Nanobody design against a bacterial hydroxyacylglutathione hydrolase

Target, hydroxyacylglutathione hydrolase: MDSWFTVEQIDQDTFVISEYKHWEETHCYLLCGTKRAILIDTGLGVSNIREVIDGLTKLPVTVITTHVHWDHIGGHKYFRSIAVHEAEREWLSVKFPIPLQVVKNNIMCNPCDFPSDFKVEKYQIFQGVPQMILHDEDCIDLGNRKLVVIHTPGHSPGHCCFYEADRKYLYSGDLIYSGCLDAFYPSTNPQEFWKSVRKIQSLKISLILPGHHNLSIPVTIIDKIETAFHNLSNEGKLKQGNGIFSYEGFQIHI

Starting nanobody, numbered sequentially along the chain: QVQLVESGGGLVQAGGSLRLSCAASGSGGRAMAMGWYRQAPGKQRELVAAIILSLDPMYADSVKGRFTISRDNAKNTVYLQMNSLKPGDTAVYYCNLERRKKAYIDEYWGQGTQVTVSS

This is the structural model for those sequences.
Amino acid sequence: MDSWFTVEQIDQDTFVISEYKHWEETHCYLLCGTKRAILIDTGLGVSNIREVIDGLTKLPVTVITTHVHWDHIGGHKYFRSIAVHEAEREWLSVKFPIPLQVVKNNIMCNPCDFPSDFKVEKYQIFQGVPQMILHDEDCIDLGNRKLVVIHTPGHSPGHCCFYEADRKYLYSGDLIYSGCLDAFYPSTNPQEFWKSVRKIQSLKISLILPGHHNLSIPVTIIDKIETAFHNLSNEGKLKQGNGIFSYEGFQIHI
Amino acid sequence: QVQLVESGGGLVQAGGSLRLSCAASGSGGRAMAMGWYRQAPGKQRELVAAIILSLDPMYADSVKGRFTISRDNAKNTVYLQMNSLKPGDTAVYYCNLERRKKAYIDEYWGQGTQVTVSS
């Protein structure tokens, strides 16, 4: 099958939906509970993720957003129930902070086998009023499953991780993944990024479910990332424009 | 393998102007970002200006309104127009190119070009 999405099963009622053909290699997560399902992010918007979700569950689906970047909200248009952190409400409902042409350039900058029906000239960034506003420490109840919202700014002002304590799963978005961690763009804050990494260090985590790239990342990467930020701060380098710093298993772009 | 060649540096009086060029050559693929950094003696290297995907230049606060970055994609060349130069702008200016290779960024640097601003 030459489909745009790859579906992998994390456990009996948890699925990852990925866009491995694109350089972003995005991951969205579908969590099925007894009352409803939660979809964490919706990808690039290159192909219709709703068709994939409809094949996996008949439960009502609420979308929760790690952060309002184009590669995480691309399929939001297919859903009515959408949640976002207060700090990025305006980005979703009023004005997306990056011009459409810049987003299109980013989507198209590396060749890949796009679906034949994808036309970048028709691409639009989702804008809509969220049904629910998330705050730090909010509980999202799926019935037999619960998520805690963790506000983790730095990559963006409203970035959130979602933590499922019973399974020790951390859905880490763009805070923790094996790749280049971005705190370089104008809306980033390297100091807040570091604080956010420290915030999640206190959690008992057995599995990191990142927004991008490899799914098999050791939990010890969290401590390594924190140590890297700590050392950069000690060297006076923890501010935007200091460059790209390479470590085993990740980079930090500030 | 990418190679970056800077040109256009030199000695200039305060208030003057210079235009730096950086030509990229080498292996295929499009750059995610190109830009200029500078390093004064005894100081850390700092961002001066960058173009990410050609539409949204970033500038250090110290050069906003005085420096303009531009890019010629056909020639794989980035330019830095430096106006109203100050002695504090004295540094070696390095061209930088970032190319995304999936999860990671490959980073390339030029050898640098000296800019000296006399009072």

All structures and binding effects here are model predictions, and experiments might show something different.

Round 1. Gly28Leu, in CDR1, leaves predicted binding essentially unchanged. Neither glycine nor leucine makes a lasting contact with the target, so the added hydrophobic side chain appears to have nothing to rest against. The starting design remains the baseline.

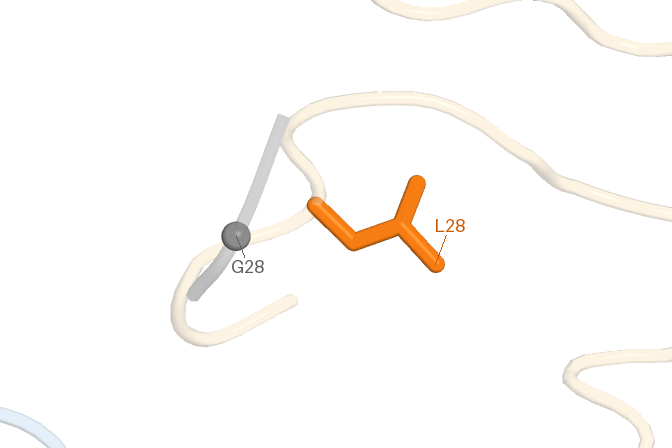
Gly28Leu with no target residue near enough to draw, in the close-up colours of gray for the old side chain, orange for the new one and blue for the target. Throughout, dashed lines are the polar contacts of just the one model drawn; the text counts only contacts that most of the models share.

Round 2. Ile105Leu, in CDR3, performs on a par with the baseline in silico. Leucine lies against the same target residues as isoleucine, Cys180, Ile244 and His253, and keeps the backbone hydrogen bond to Gln251. Elsewhere, binder Gln44 loses its hydrogen bond to the target's Glu235 backbone, and binder Leu53 leaves target Asn106. The site seems indifferent to where the side chain branches. Ile105 stays.

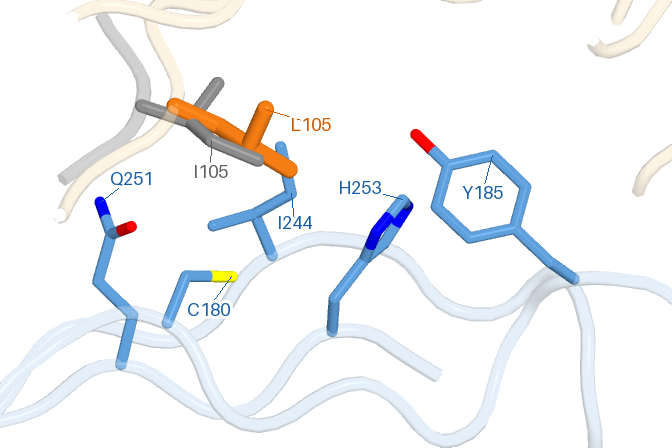
Ile105Leu with target Cys180, Tyr185, Ile244, Gln251 and His253.

Round 3. With Arg100Lys, in CDR3, the modelled interface holds steady. Lysine rests on target Trp23 as arginine does, although binder Gln44 again loses its bond to target Glu235. Both side chains are long and positively charged, which suits the face of an aromatic ring and may be why they are interchangeable. The baseline keeps arginine.

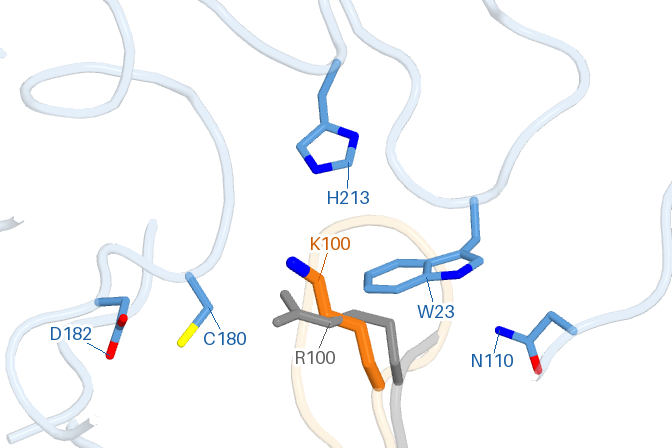
Arg100Lys with target Trp23, Asn110, Cys180, Asp182 and His213.

Round 4. Leu55Thr, in CDR2, has little effect on predicted binding. Leucine touches target Val102, whereas the shorter, more polar threonine has no stable partner, and the bond from binder Gln44 to target Glu235 also goes. The hydrophobic contact with Val102 apparently contributes little. The replacement is not kept.

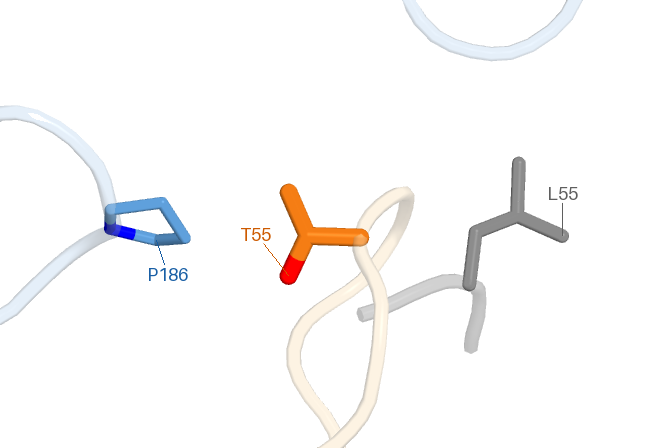
Leu55Thr with target Pro186, the old binder overlaid on the new pose.

Round 5. Tyr104Phe, in CDR3, matches the baseline in silico. Removing the hydroxyl costs the hydrogen bonds to target Ser178 and the Gly249 backbone, but the ring still sits against Gly179, Gly249, Phe250 and Gln251. Binder Leu53 also parts from target Asn106. The ring's fit therefore seems to matter more than the hydroxyl's bonds. Tyr104 remains.

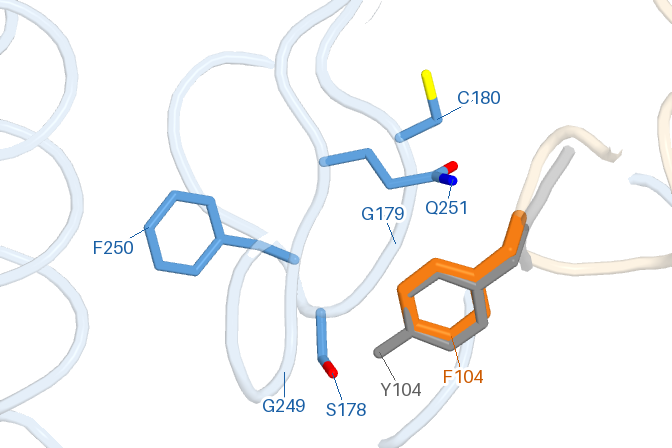
Tyr104Phe with target Ser178, Gly179, Cys180, Gly249, Phe250 and Gln251.

Round 6. Tyr104His is predicted to diminish binding. Histidine touches and hydrogen-bonds to target Gln251 but gives up tyrosine's contacts with Ser178, Gly179, Gly249 and Phe250, while binder Ile52 loses target Phe184. Since phenylalanine is tolerated, the likely problem is that the smaller, more polar imidazole covers this surface less well than a six-membered ring. The baseline is unchanged.

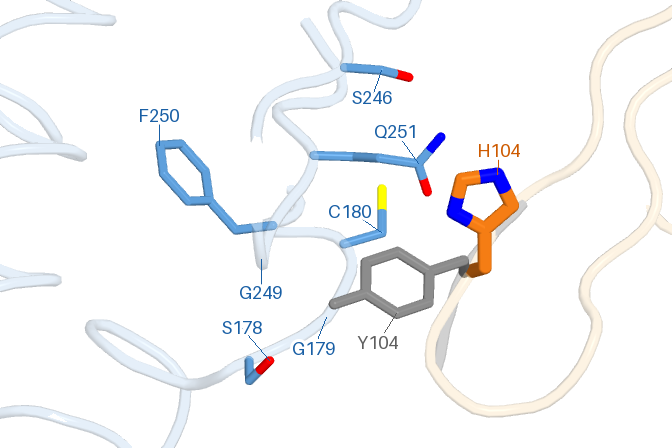
Tyr104His with target Ser178, Gly179, Cys180, Ser246, Gly249, Phe250 and Gln251.

Round 7. Arg100Thr underperforms in silico. Threonine still touches target Trp23. The bond from binder Gln44 to target Glu235 disappears, but it also does so in neutral rounds, so the contacts do not account for the decline. The comparison with lysine suggests that length, positive charge or both are needed. Arg100 is retained.

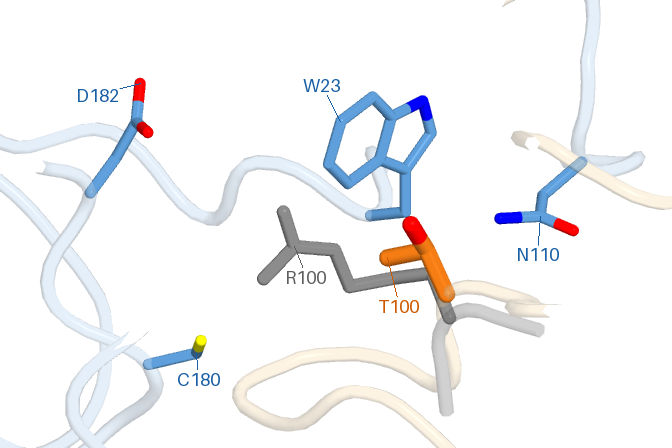
Arg100Thr with target Trp23, Asn110, Cys180 and Asp182.

Round 8. After Leu53Thr, in CDR2, the modelled interface is about as good as before. Leucine lies against target Asn105 and Asn106, while threonine only grazes Val102 and Asn106. Binder Leu55 loses target Val102, and binder Gln44 loses target Glu235. As in round 4, loosening CDR2 from this target helix appears to cost little. Leucine stays.

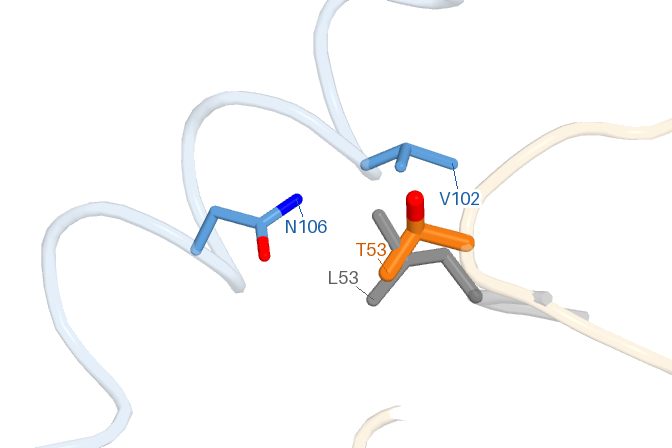
Leu53Thr with target Val102 and Asn106, the old binder overlaid on the new pose.

Round 9. Leu55Phe makes no appreciable difference to predicted binding. The larger ring keeps leucine's contact with target Val102 and extends to Ile98, while binder Leu53 loses target Asn106. With neither a smaller nor a larger residue changing the outcome, position 55 looks permissive. The starting design is still the baseline.

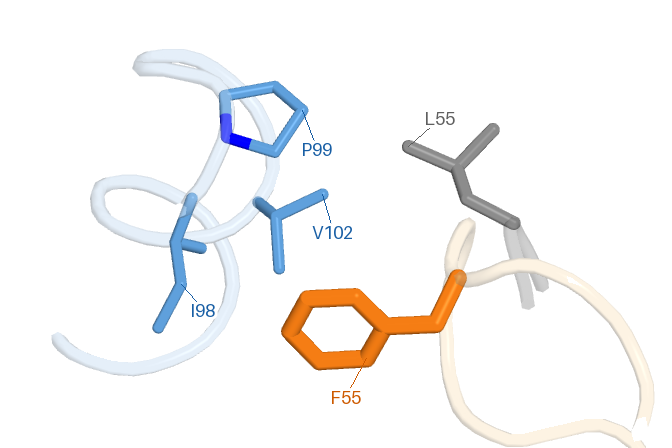
Leu55Phe with target Ile98, Pro99 and Val102, the old binder overlaid on the new pose.

Round 10. With Ala103Gly, in CDR3, the modelled interface deteriorates. The backbone-to-backbone hydrogen bond with target Cys180 survives, but the contact with His213 goes with alanine's methyl group. That methyl probably fills a small space, and glycine may also make the loop more flexible and costlier to order. Ala103 is kept.

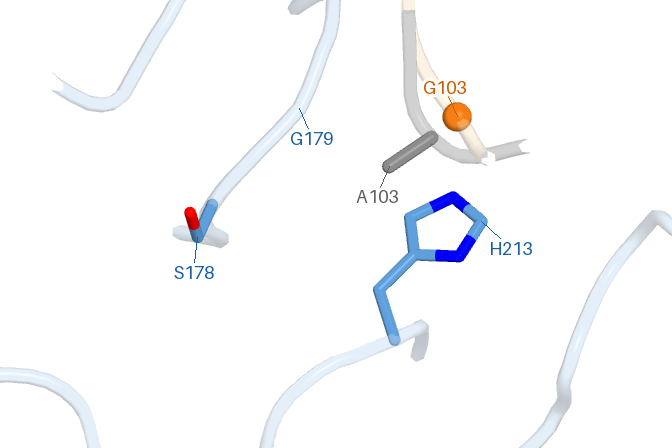
Ala103Gly with target Ser178, Gly179 and His213.

Round 11. Pro57Thr, in CDR2, is predicted to boost binding. Neither residue has a persistent contact with the target, so direct interactions do not explain the gain. Proline restricts the backbone and lacks an amide hydrogen, and replacing it may let CDR2 settle more favorably. This design becomes the baseline.

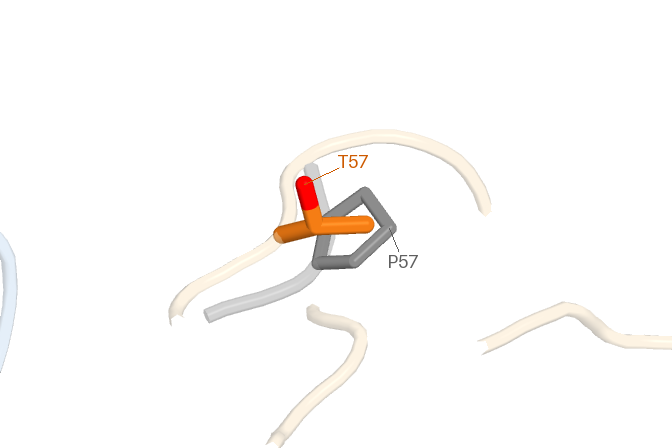
Pro57Thr, with no target residue close enough to be drawn.

Round 12. Arg100Asn underperforms the new baseline in silico. Asparagine preserves the contact with target Trp23, as every residue tried here does, so simply touching the ring is evidently not enough. Short, neutral threonine and asparagine both fall behind while lysine holds level, which points to a preference for a long cationic side chain. Arginine stays.

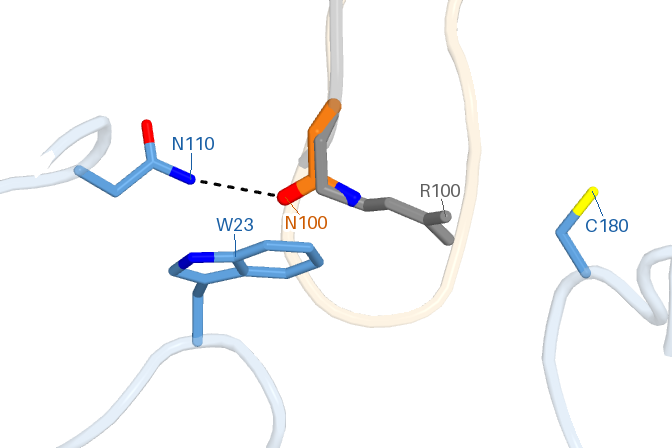
Arg100Asn with target Trp23, Asn110 and Cys180.

Round 13. Ile105Asn is predicted to diminish binding. Like isoleucine in this baseline, asparagine touches target Cys180 and Ile244 and makes the backbone hydrogen bond to Gln251. Binder Ile52 even gains a contact with target Pro186. The contacts offer no clear cause, though the amide may give up hydrophobic burial without enough polar interaction in return. The replacement is dropped.

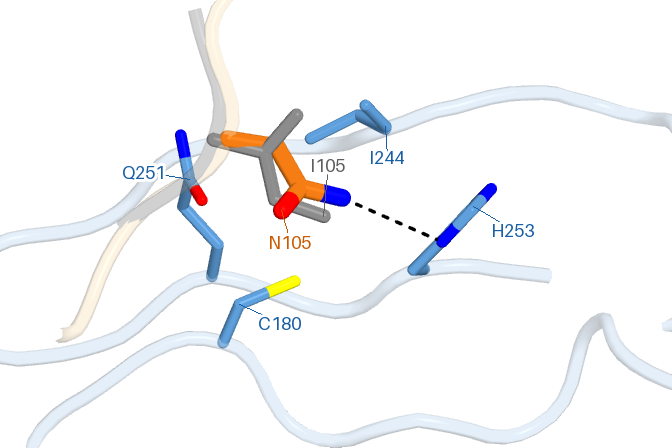
Ile105Asn with target Cys180, Ile244, Gln251 and His253.

Round 14. With Ile105Asp, the modelled interface improves. Aspartate keeps the contacts with target Cys180, Ile244 and Gln251 and adds a hydrogen bond to His253, despite lying near the like charge of target Asp182. The pose also shifts. In CDR1, the Gly29 backbone now hydrogen-bonds to target Asn110, and Arg30 rests on target Trp23 and hydrogen-bonds to Asn106. In CDR2, Leu53, Leu55 and Met58 lose target Asn106, Gln101 and Phe184, respectively. The gain may come from pairing a carboxylate with the histidine, from the newly engaged CDR1, or from both. Asp105 joins Thr57 in the baseline.

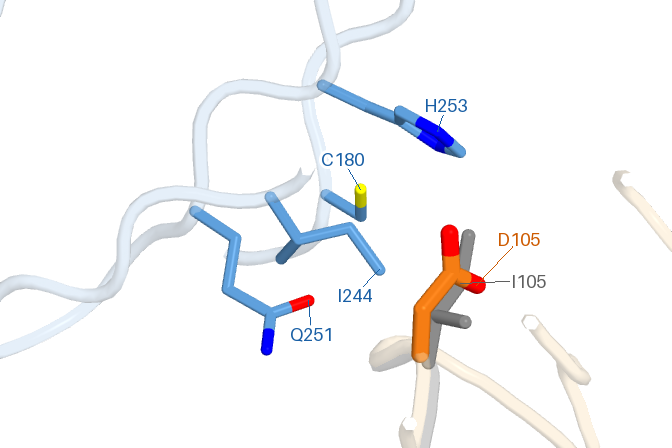
Ile105Asp with target Cys180, Ile244, Gln251 and His253.

Round 15. Ala31Leu, in CDR1, outperforms the baseline in silico. Neither alanine nor leucine holds a contact with the target, but the binder's framework residue Tyr37 gains a hydrogen bond to the backbone of target Gly241. The effect is presumably indirect, perhaps through leucine supporting the loop's shape or adjusting how the nanobody sits. Leu31 is carried forward with Thr57 and Asp105.

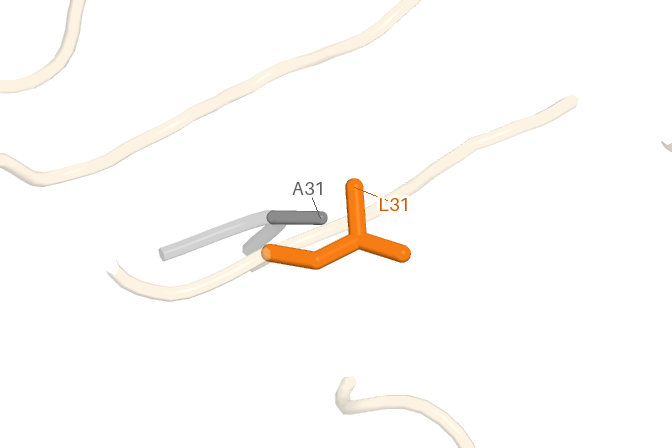
Ala31Leu, with no target residue within drawing range.

Round 16. Asp105Asn is predicted to diminish binding sharply. Asparagine retains the contacts with target Cys180 and Ile244 and the hydrogen bonds to Gln251 and His253, and it removes the like-charge pairing with Asp182. Binder Arg30 gains a salt bridge to target Glu24, while binder Leu53 loses target Phe184. These changes hardly explain so large a drop. The side chains are nearly the same shape, so the charge itself is implicated, perhaps through a stronger bond to His253 or attraction to the binder's own basic CDR3 residues. That also fits asparagine's poor showing in round 13. Asp105 stays.

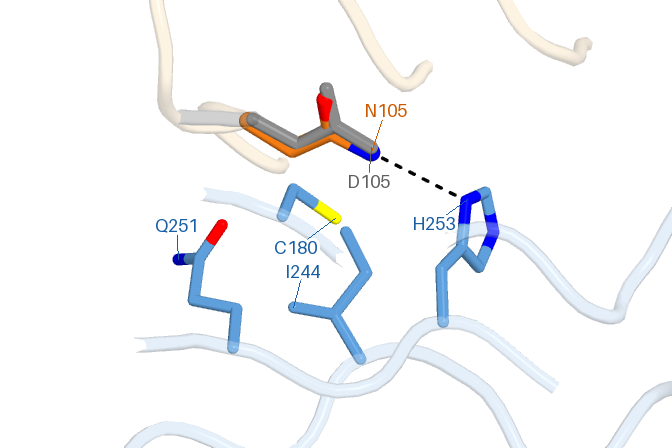
Asp105Asn with target Cys180, Ile244, Gln251 and His253.

Round 17. Lys101Glu, in CDR3, performs much like the baseline in silico. Lysine's backbone hydrogen-bonds to target Asn110, whereas glutamate has no lasting contact. Neither that bond nor the sign of the charge here appears to count for much. Lys101 is retained.

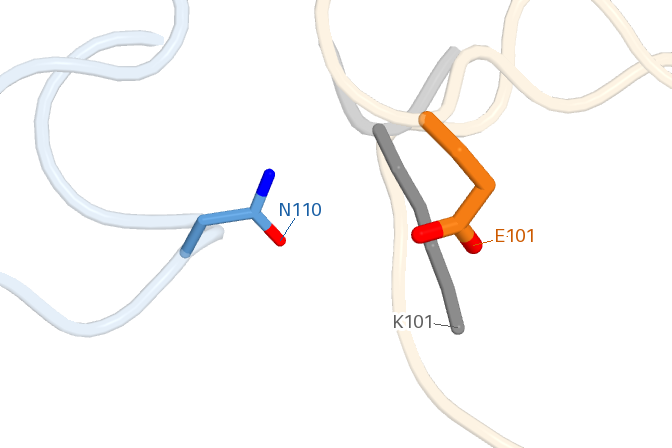
Lys101Glu with target Asn110.

The best design is the baseline from round 15, carrying Ala31Leu/Pro57Thr/Ile105Asp. It outperforms the starting nanobody by a wide margin in silico, and its interface is predicted with confidence.

Final nanobody: QVQLVESGGGLVQAGGSLRLSCAASGSGGRLMAMGWYRQAPGKQRELVAAIILSLDTMYADSVKGRFTISRDNAKNTVYLQMNSLKPGDTAVYYCNLERRKKAYDDEYWGQGTQVTVSS

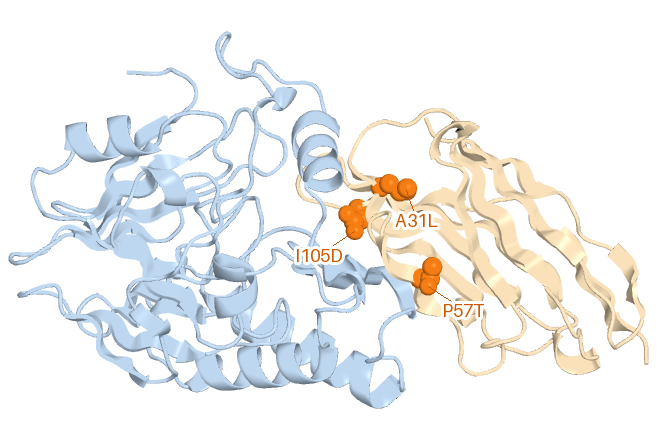
The final complex, with the target in pale blue, the binder in pale orange and the side chains that differ from the start as orange spheres.

The predictions favor a binder anchored by CDR3. Position 100 does best with a long, positive side chain, and in the final model Arg100 lies against target Trp23 and Cys180 and forms a salt bridge with Asp182. Position 103 favors alanine, with its methyl against target His213 and its backbone bonded to Cys180. Position 104 favors tyrosine or phenylalanine across target Gly179, Gly249, Phe250 and Gln251. At position 105, aspartate bonded to target His253 is preferred to an aliphatic residue. Binder Glu98 also bonds to target His253, and binder Lys102 pairs with target Glu25, though neither is tested by replacement.

Around this core, binder Arg30 meets target Trp23, Asn106 and Cys109, and binder Met32, Ile52 and Leu53 gather on target Phe184. The predictions also favor Leu31 and Thr57, which seem to act without touching the target. Binder positions 28, 53, 55 and 101 tolerate the replacements tried, although the first three are sampled only before the pose shifts. The choices the predictions disfavor are short, neutral residues at 100, glycine at 103, histidine at 104 and, above all, asparagine at 105.